The starting design is an antibody Fv set against a winged helix-turn-helix domain-containing protein from Actinoallomurus. Every structure and outcome here is computed, and none comes from an experiment.

Target, possibly one domain of the protein: MSTRRKSYQEVAEVIRDRIARGEWQPRSQLPSQAKMAKEFGVSGSTVSDAIADLRQRGYVWTLPHKGSYARPAEDWREESS

Starting design: VH: QVQLQESGPGLVKPSETLSLTCTVSGFSVSSATLHWVRQAPGKGLEWLGVIDRLGITSYNTPFTSRLTISVDTSKNQFSLKLSSVTAADTAVYYCARMRGMSLDHWGQGTLVTVSS VL: EIVLTQSPDFQSVTPKEKVTITCRASQSIGDLLHWYQQKPDQSPKLLIKHATTLVSGIPSRFSGSGSGTDFTLTINSLEAEDAATYYCQQLLNAPFTFGQGTKLEIK

This is the structural model for those sequences.
Amino acid sequence: MSTRRKSYQEVAEVIRDRIARGEWQPRSQLPSQAKMAKEFGVSGSTVSDAIADLRQRGYVWTLPHKGSYARPAEDWREESS
Amino acid sequence: QVQLQESGPGLVKPSETLSLTCTVSGFSVSSATLHWVRQAPGKGLEWLGVIDRLGITSYNTPFTSRLTISVDTSKNQFSLKLSSVTAADTAVYYCARMRGMSLDHWGQGTLVTVSS
Amino acid sequence: EIVLTQSPDFQSVTPKEKVTITCRASQSIGDLLHWYQQKPDQSPKLLIKHATTLVSGIPSRFSGSGSGTDFTLTINSLEAEDAATYYCQQLLNAPFTFGQGTKLEIK
């Protein structure tokens, strides 16, 4: 039985839910994209697309040489409406 | 009512450190993301940097070695320090709150002149 | 770094005319493009967020369009009070750059 590959949208919603529940620690640095690709069983490009989607929606920001971080709820686009 | 107000010395000598505070009301610095932006006389807006509620910062490339942005939750204030200033750092300095991925409230700005 | 190039740098316009200001990004920024108005001796004011969303309290004569790399701010019937400098800003990736500005003045 083959396992259906997760889309970047599905991965993004999992990450979004984790951010919204506060599952990551106070400085809210996300695991590396390589670590998340291994965890979700997806390609690195799928994780990259998921992070790009979350960045557009205000859930994360990515800093050069520092990685990706969760943003406070006040910055989430879906929370501002 | 959301308000931001920049303050600091209006005159700074070359090679010294420019120090500003942004005092906010109507929201807590512990739940906010704040940007610093400046505008040299007669020129456009220049983004300097940002700090989030957890103290995570990002600075514009020309300023990475000279700029420090910080937060003081007990005073409900943000701070900016820019070291080794020159006349090119003369500008009006603004703080602005980010909400919903946009800068929705800005301070009135404070002019800092770098001169001997 | 994402460069935003506005056009024109300056425009002298007649009241009640339609005004169009463009902003072009050096790479795609989706819709994370904002427009600000700055009147002389004032701080910038947010007009349009996320390329197309009019901010509450801003007159309906203002509108924004575009996505990706090409964005437009439109004033459909210019009022004298709209004389100002207009800036675009992207908030996709740091550094969160501004366009160089477009100054509008009334003939």
């Amino acid at each position: 039985m083959s396992t259906r590959r997760k889309s970047y949208q599905e991965v993004a919603e999992v990450i979004r839910d984790r951010i919204a529940r506060g599952e990551w620690q106070p400085r809210s640095q996300l695991p590396s994209q390589a670590k998340m690709a291994k965890e979700f069983g997806v390609s690195g490009s799928t994780v990259s697309d998921a992070i790009a989607d979350l960045r557009q929606r205000g859930y994360v920001w990515t800093l050069p040489h520092k990685g990706s971080y969760a943003r406070p709820a006040e910055d989430w686009r879906e929370e501002s409406s | 009512q959301v308000q931001l107000q920049e303050s600091g010395p209006g005159l700074v000598k070359p090679s010294e450190t420019l120090s500003l505070t942004c005092t906010v009301s109507g929201f807590s610095v512990s739940s906010a993301t704040l940007h610093w932006v400046r505008q040299a006389p007669g020129k456009g807006l220049e983004w300097l940097g940002v700090i989030d509620r957890l103290g995570i910062t990002s600075y514009n490339t020309p300023f990475t070695s000279r700029l420090t942005i910080s937060v003081d939750t007990s005073k409900n204030q943000f701070s900016l320090k820019l070291s080794s200033v020159t006349a090119a750092d003369t500008a009006v300095y603004y703080c602005a709150r980010m909400r919903g991925m946009s800068l929705d409230h800005w301070g009135q700005g404070t002019l800092v002149t770098v001169s001997s | 770094e994402i460069v935003l190039t506005q056009s024109p740098d300056f425009q002298s316009v007649t009241p009640k005319e339609k005004v169009t200001i463009t902003c072009r990004a050096s790479q795609s920024i989706g819709d994370l493009l904002h427009w600000y108005q700055q009147k002389p001796d004032q701080s910038p004011k947010l007009l349009i967020k996320h390329a197309t969303t009019l901010v509450s309290g801003i007159p309906s004569r203002f509108s924004g369009s575009g996505s990706g790399t090409d964005f437009t701010l439109t004033i459909n019937s210019l009022e004298a009070e709209d004389a100002a400098t207009y800036y675009c800003q992207q908030l996709l990736n740091a550094p969160f750059t501004f366009g160089q500005g477009t100054k509008l003045e009334i003939k």

Numbering is sequential along each chain. The heavy-chain CDR-H2 loop lies across the target's strand residues W61 and Y69, while CDR-H3 meets the stretch from R71 to R77. The light-chain loops reach target R55 and Q56, on a helix, as well as R77. Each mutant is compared with the baseline, the best design so far.

## Heavy-chain G100A

In CDR-H3, heavy-chain G100 makes a backbone-to-backbone hydrogen bond with target E74. What does adding a methyl group do?

Prediction: It is expected to help, and the mutant becomes the baseline. The bond persists and light-chain L32 gains contact with target R77, so the benefit may be indirect.

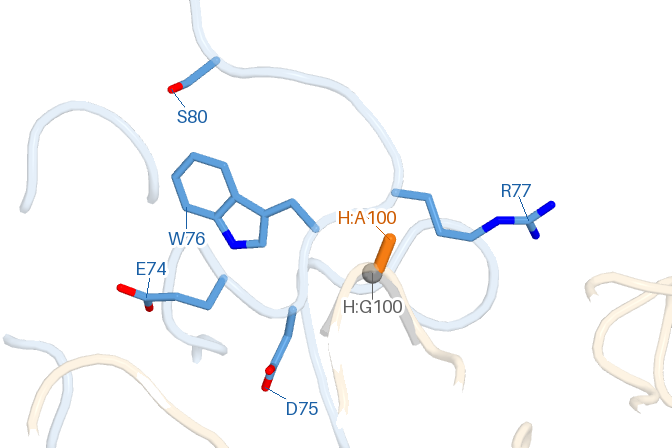
Heavy-chain G100A, with the old residue gray, the new one orange, and target residues including E74 and R77 blue. Here and below, any dashes link polar atoms that lie close in one sampled model; the description keeps to bonds found in a majority of the models.

## Heavy-chain V50I/A100N

Heavy-chain V50 rests against target W61, and heavy-chain A100 holds the E74 backbone bond. Is there room to enlarge both?

Prediction: Computed binding goes down sharply, with no reliable placement of the antibody. Either swap could crowd the interface.

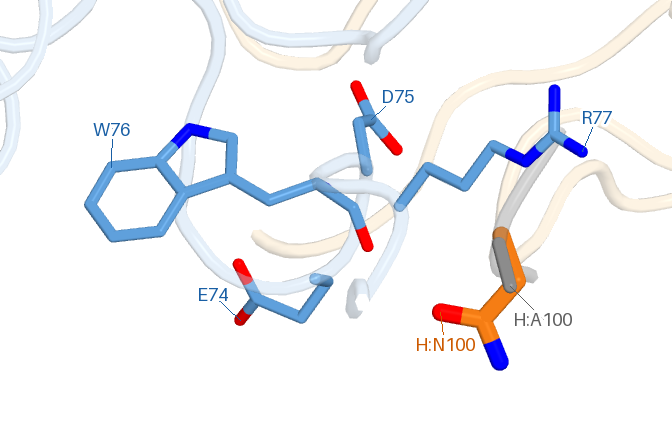
Heavy-chain A100N beside target E74 through R77.

## Light-chain L32V/L92Y

Both leucines touch target Q56, and light-chain L32 also meets target R77. What if one shrinks and the other turns aromatic?

Prediction: This mutant is far inferior by the score. Its pose is uncertain, though leucine may simply fit better around Q56.

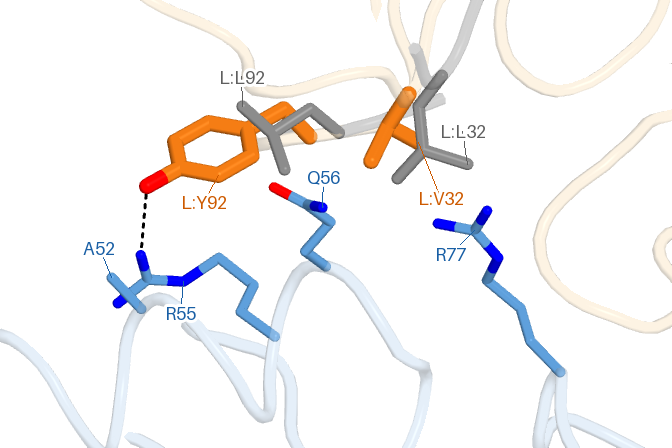
Light-chain L32V/L92Y with target R55, Q56 and R77.

## Heavy-chain L54E/A100G

Heavy-chain L54 leans on target R27, while heavy-chain A100 bonds to target E74. How does an acid near that arginine fare, with glycine restored?

Prediction: Predicted affinity falls steeply, and no dependable pose emerges. The reversion gives up the earlier gain, but so large a drop suggests glutamate also costs something.

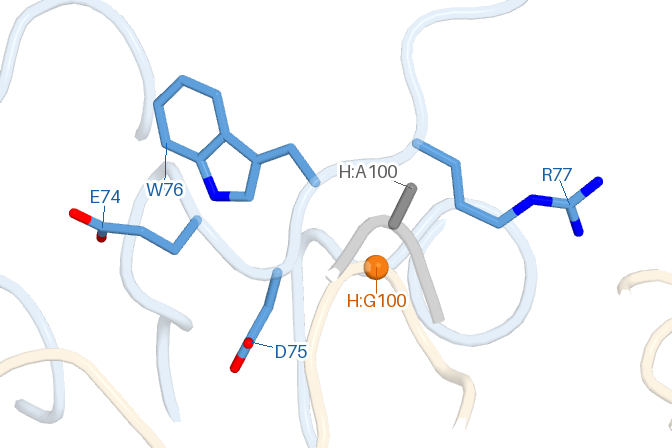
Heavy-chain A100G near target E74 and D75.

## Heavy-chain M98L/A100G

Heavy-chain M98, in CDR-H3, only grazes target R71 and D75. What if it becomes leucine as heavy-chain A100, bonded to target E74, reverts to glycine?

Prediction: Computed binding goes up greatly, and both swaps enter the baseline. Leucine settles against D75, glycine keeps the backbone bond, and light-chain L92 gains target R55. Only M98L now differs from the start, so it earns the credit, perhaps because a branched, less flexible side chain fits more snugly.

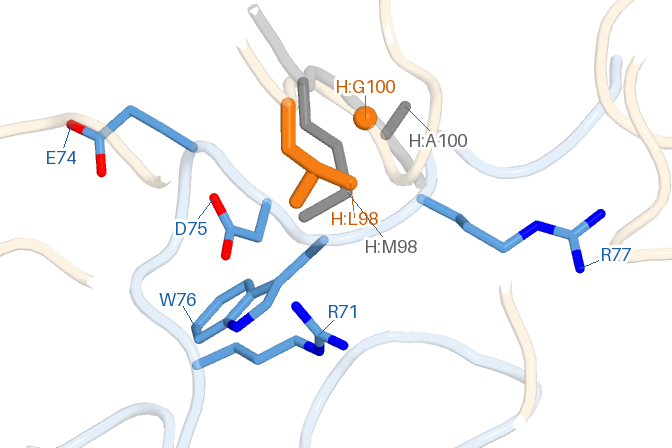
Heavy-chain M98L/A100G with target R71, E74 and D75.

## Heavy-chain T57E/light-chain G30T

Heavy-chain T57 brushes target W61 and L63, and light-chain G30 skims target Q56. Do these marginal positions want larger residues?

Prediction: The pair is expected to hurt badly. Without a trustworthy pose, the new charge and the lost glycine flexibility are both suspects.

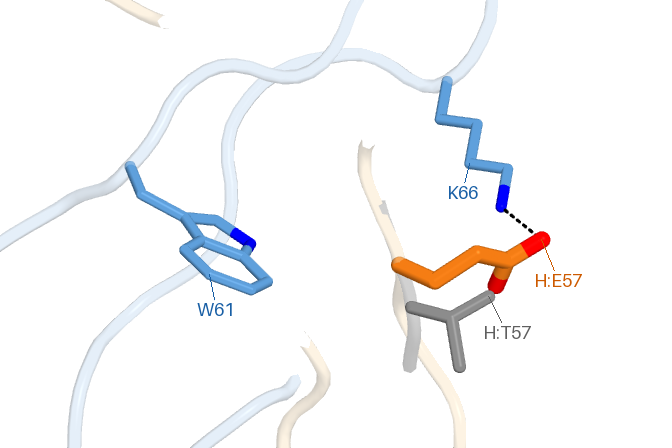
Heavy-chain T57E beside target W61 and K66.

## Heavy-chain R53Y

Heavy-chain R53, in CDR-H2, lies against target P72. Can tyrosine take its place?

Prediction: Predicted affinity falls a long way, leaving the pose unresolved. Aromatic rings often stack well on proline, but this site may need arginine's charge or flexibility.

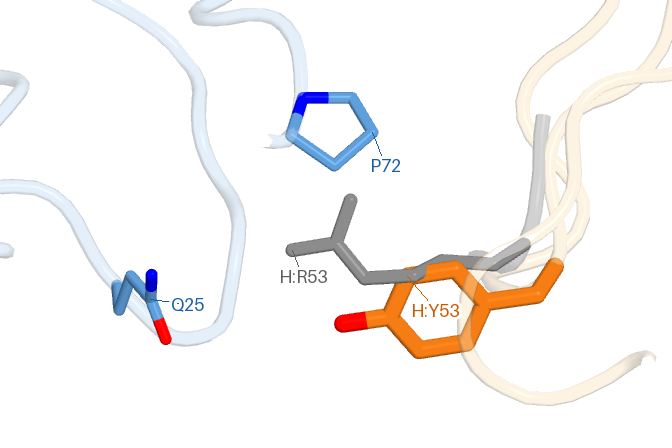
Heavy-chain R53Y laid onto the baseline pose, near target Q25 and P72.

## Heavy-chain T33K/M101E

Heavy-chain T33 hydrogen-bonds to target D75. Heavy-chain M101 bonds to that residue's backbone and nestles among target G58, R71 and R77. What about giving both positions charges opposite to their neighbours'?

Prediction: Computed binding goes down heavily, and no convincing complex forms. Charge pairing probably cannot replace a short hydrogen bond and methionine's nonpolar packing.

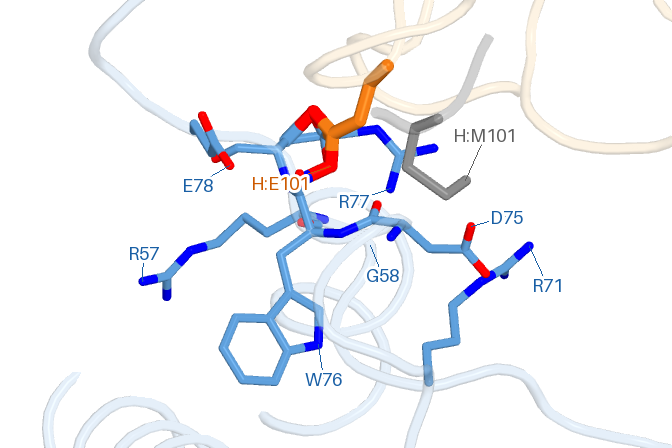
Heavy-chain M101E among target G58, R71 and R77.

## Heavy-chain S31H/R99N

Heavy-chain S31 and R99 each make only glancing contact with target E74. How do histidine and asparagine compare?

Prediction: They are far inferior by the score. Histidine presses on E74 and heavy-chain T57 gains a backbone bond to target K66, but light-chain L92 loses target R55 and Q56. Asparagine remains peripheral, and removing a positive charge near E74 may also matter.

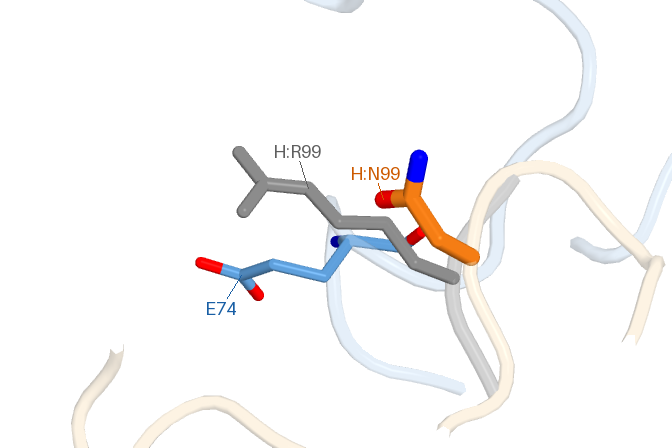
Heavy-chain R99N beside target E74.

## Heavy-chain L54S/I56L

Heavy-chain L54 now scarcely reaches target P26, R27 and S28, while heavy-chain I56 sits on target W61 and Y69. What do a small polar residue and a shifted branch do?

Prediction: Predicted affinity rises, and both swaps are carried forward. Serine contacts R27 with a backbone hydrogen bond, and leucine adds target L63. Heavy-chain D52, R53 and T57 gain contact with target P72, a salt bridge to E74 and a backbone bond to K66, respectively, although light-chain N93 loses its bond to target R55. CDR-H2 seems better seated, through either swap or both.

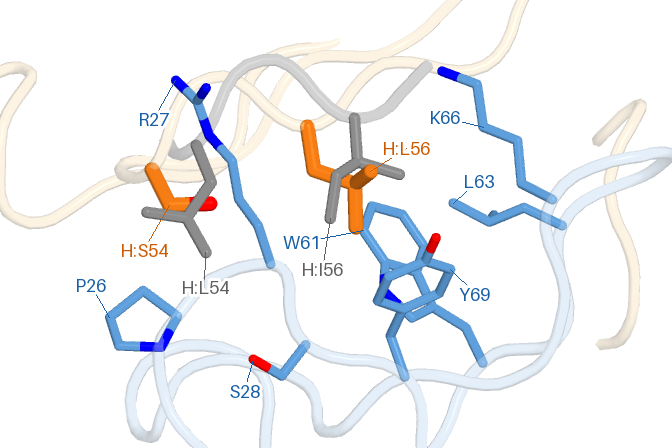
Heavy-chain L54S/I56L with target R27, W61, L63 and Y69.

## Heavy-chain T33F/L56Y

Heavy-chain T33 bonds to target D75, and heavy-chain L56 covers target W61, L63 and Y69. Do rings suit these positions?

Prediction: They are expected to hurt severely, and the pose is unreliable. Phenylalanine lacks threonine's hydrogen-bonding hydroxyl, and either ring may be too bulky.

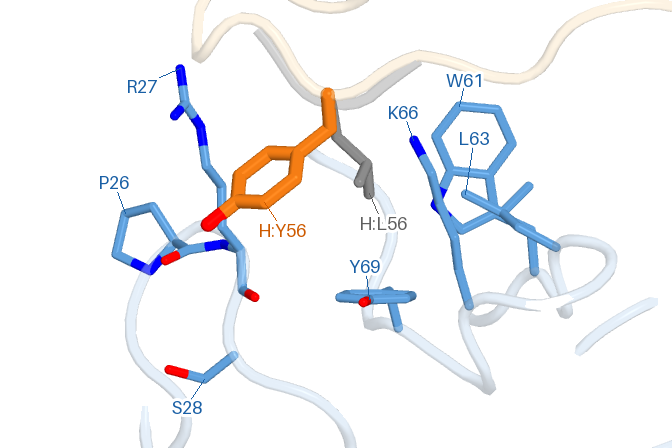
Heavy-chain L56Y laid onto the baseline pose, by target W61, L63 and Y69.

## Heavy-chain T57E/S58R

Heavy-chain T57 hydrogen-bonds to target K66, and heavy-chain S58 touches target L63. What happens when both become charged?

Prediction: Computed binding goes down steeply, with no settled pose. Long charged side chains may sit poorly beside this nonpolar patch, though neither swap is tested alone.

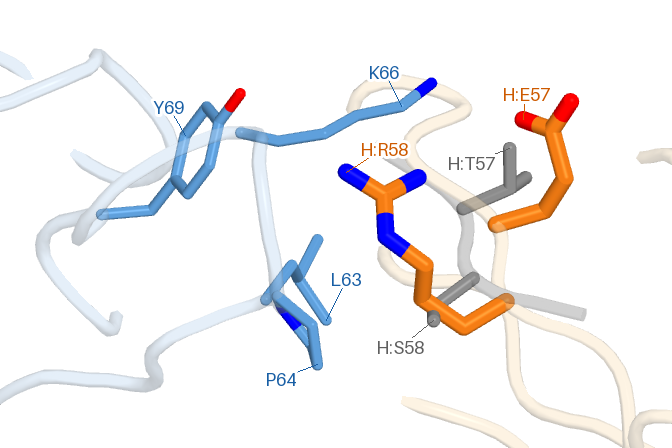
Heavy-chain T57E/S58R near target L63 and K66.

## Heavy-chain M101D/light-chain L92M

Heavy-chain M101 fits among target G58, R71, D75 and R77, while light-chain L92 meets target R55 and Q56. Can aspartate and methionine fill these roles?

Prediction: Predicted affinity falls sharply, and the antibody's placement is doubtful. A short acid plausibly leaves the heavy-chain methionine's space unfilled, although the light-chain swap may contribute.

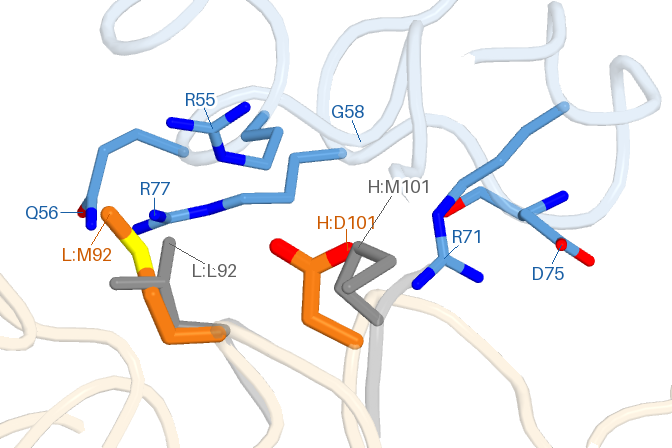
Heavy-chain M101D/light-chain L92M laid onto the baseline pose, with target R55, Q56, R71 and R77.

## Heavy-chain L56F

Heavy-chain L56 spans target W61, L63 and Y69. How does phenylalanine do on its own?

Prediction: It is far inferior by the score. The ring trades Y69 for target R27, heavy-chain D52 leaves W61, and heavy-chain T57 loses its bonds to target K66. New contacts at target E74 and R55 do not compensate, suggesting that the bulk unseats CDR-H2.

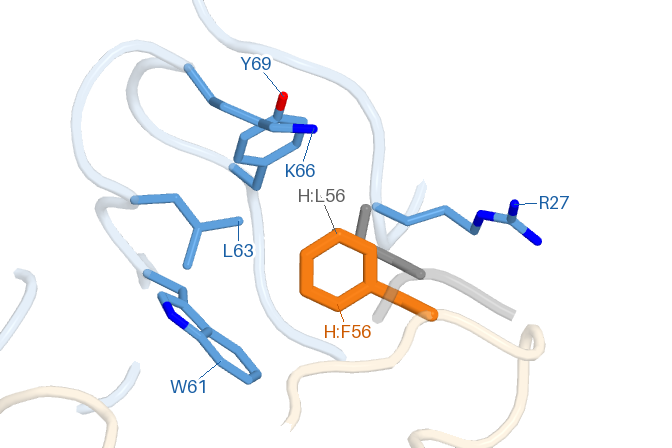
Heavy-chain L56F with target R27, W61, L63 and Y69.

## Heavy-chain S54N/L98E

Heavy-chain S54 has a backbone bond to target R27, and heavy-chain L98 rests on target D75. What do an amide and an acid bring?

Prediction: They are expected to hurt greatly. No clear pose results, but repulsion between glutamate and D75 is a plausible cause.

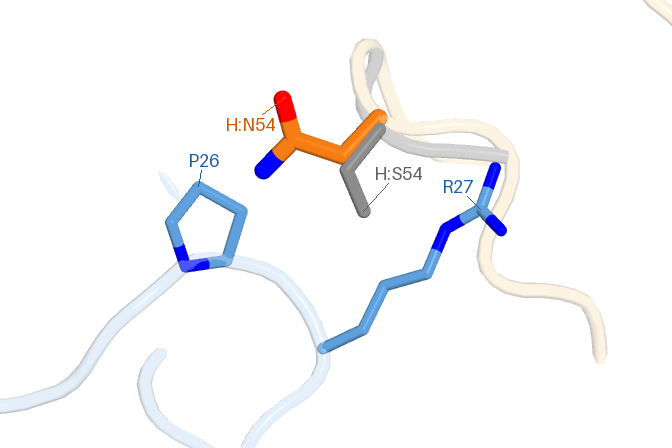
Heavy-chain S54N laid onto the baseline pose, beside target P26 and R27.

## Heavy-chain T57W/light-chain F96Y

Heavy-chain T57 bonds to target K66, and light-chain F96 lies against target W61. What follows from enlarging both?

Prediction: Computed binding goes down by a wide margin. Tryptophan rests on K66 and keeps only the backbone bond, while tyrosine hardly reaches W61. Heavy-chain T33 loses its bond to target D75. Heavy-chain D52 and R53 leave target P72 for R27, forming a salt bridge but bringing two arginines close. The interface appears to shift unfavorably.

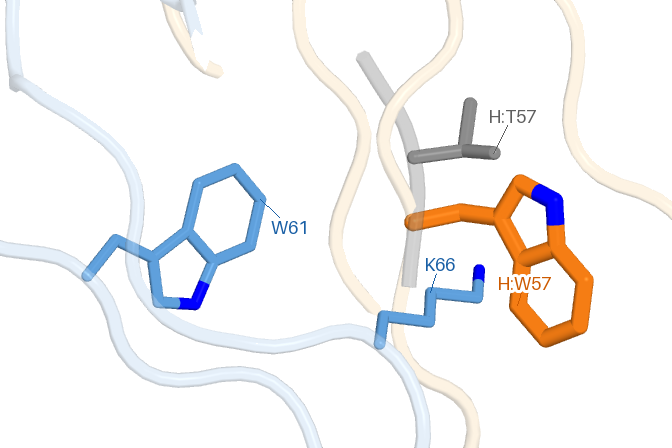
Heavy-chain T57W with target W61 and K66.

## What this target wants

The best design carries heavy-chain L54S/I56L/M98L. It is far superior to the start by the score, and its interface is modelled with confidence.

Final design: VH: QVQLQESGPGLVKPSETLSLTCTVSGFSVSSATLHWVRQAPGKGLEWLGVIDRSGLTSYNTPFTSRLTISVDTSKNQFSLKLSSVTAADTAVYYCARLRGMSLDHWGQGTLVTVSS VL: EIVLTQSPDFQSVTPKEKVTITCRASQSIGDLLHWYQQKPDQSPKLLIKHATTLVSGIPSRFSGSGSGTDFTLTINSLEAEDAATYYCQQLLNAPFTFGQGTKLEIK

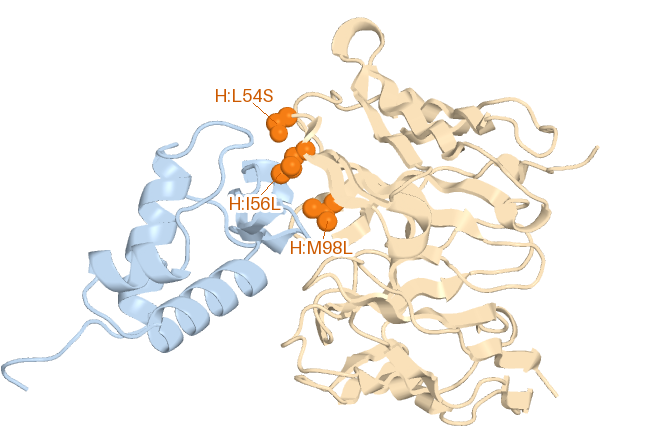
The final complex, with the target pale blue, the antibody pale orange and heavy-chain L54S/I56L/M98L as orange spheres.

The predictions favor medium-sized nonpolar side chains at the core. Heavy-chain L56 covers target W61, L63 and Y69, with heavy-chain V50 and light-chain F96 also against W61. Heavy-chain L98 meets target D75, heavy-chain M101 sits among target G58, R71 and R77, and light-chain L32 and L92 contact target Q56.

Around that core, they favor compact hydrogen-bonding residues: heavy-chain T33, S54 and T57, facing target D75, R27 and K66 respectively. Target E74 takes a backbone bond from a small residue at heavy-chain position 100 and a salt bridge from heavy-chain R53, while target R77 pairs with light-chain D31.

The clearest things to avoid are phenylalanine at heavy-chain position 56 and tyrosine at 53, each tested alone. Added acids also look risky: even near the target's arginines and lysine, every mutant that introduces one has much lower predicted affinity, though always alongside a second swap.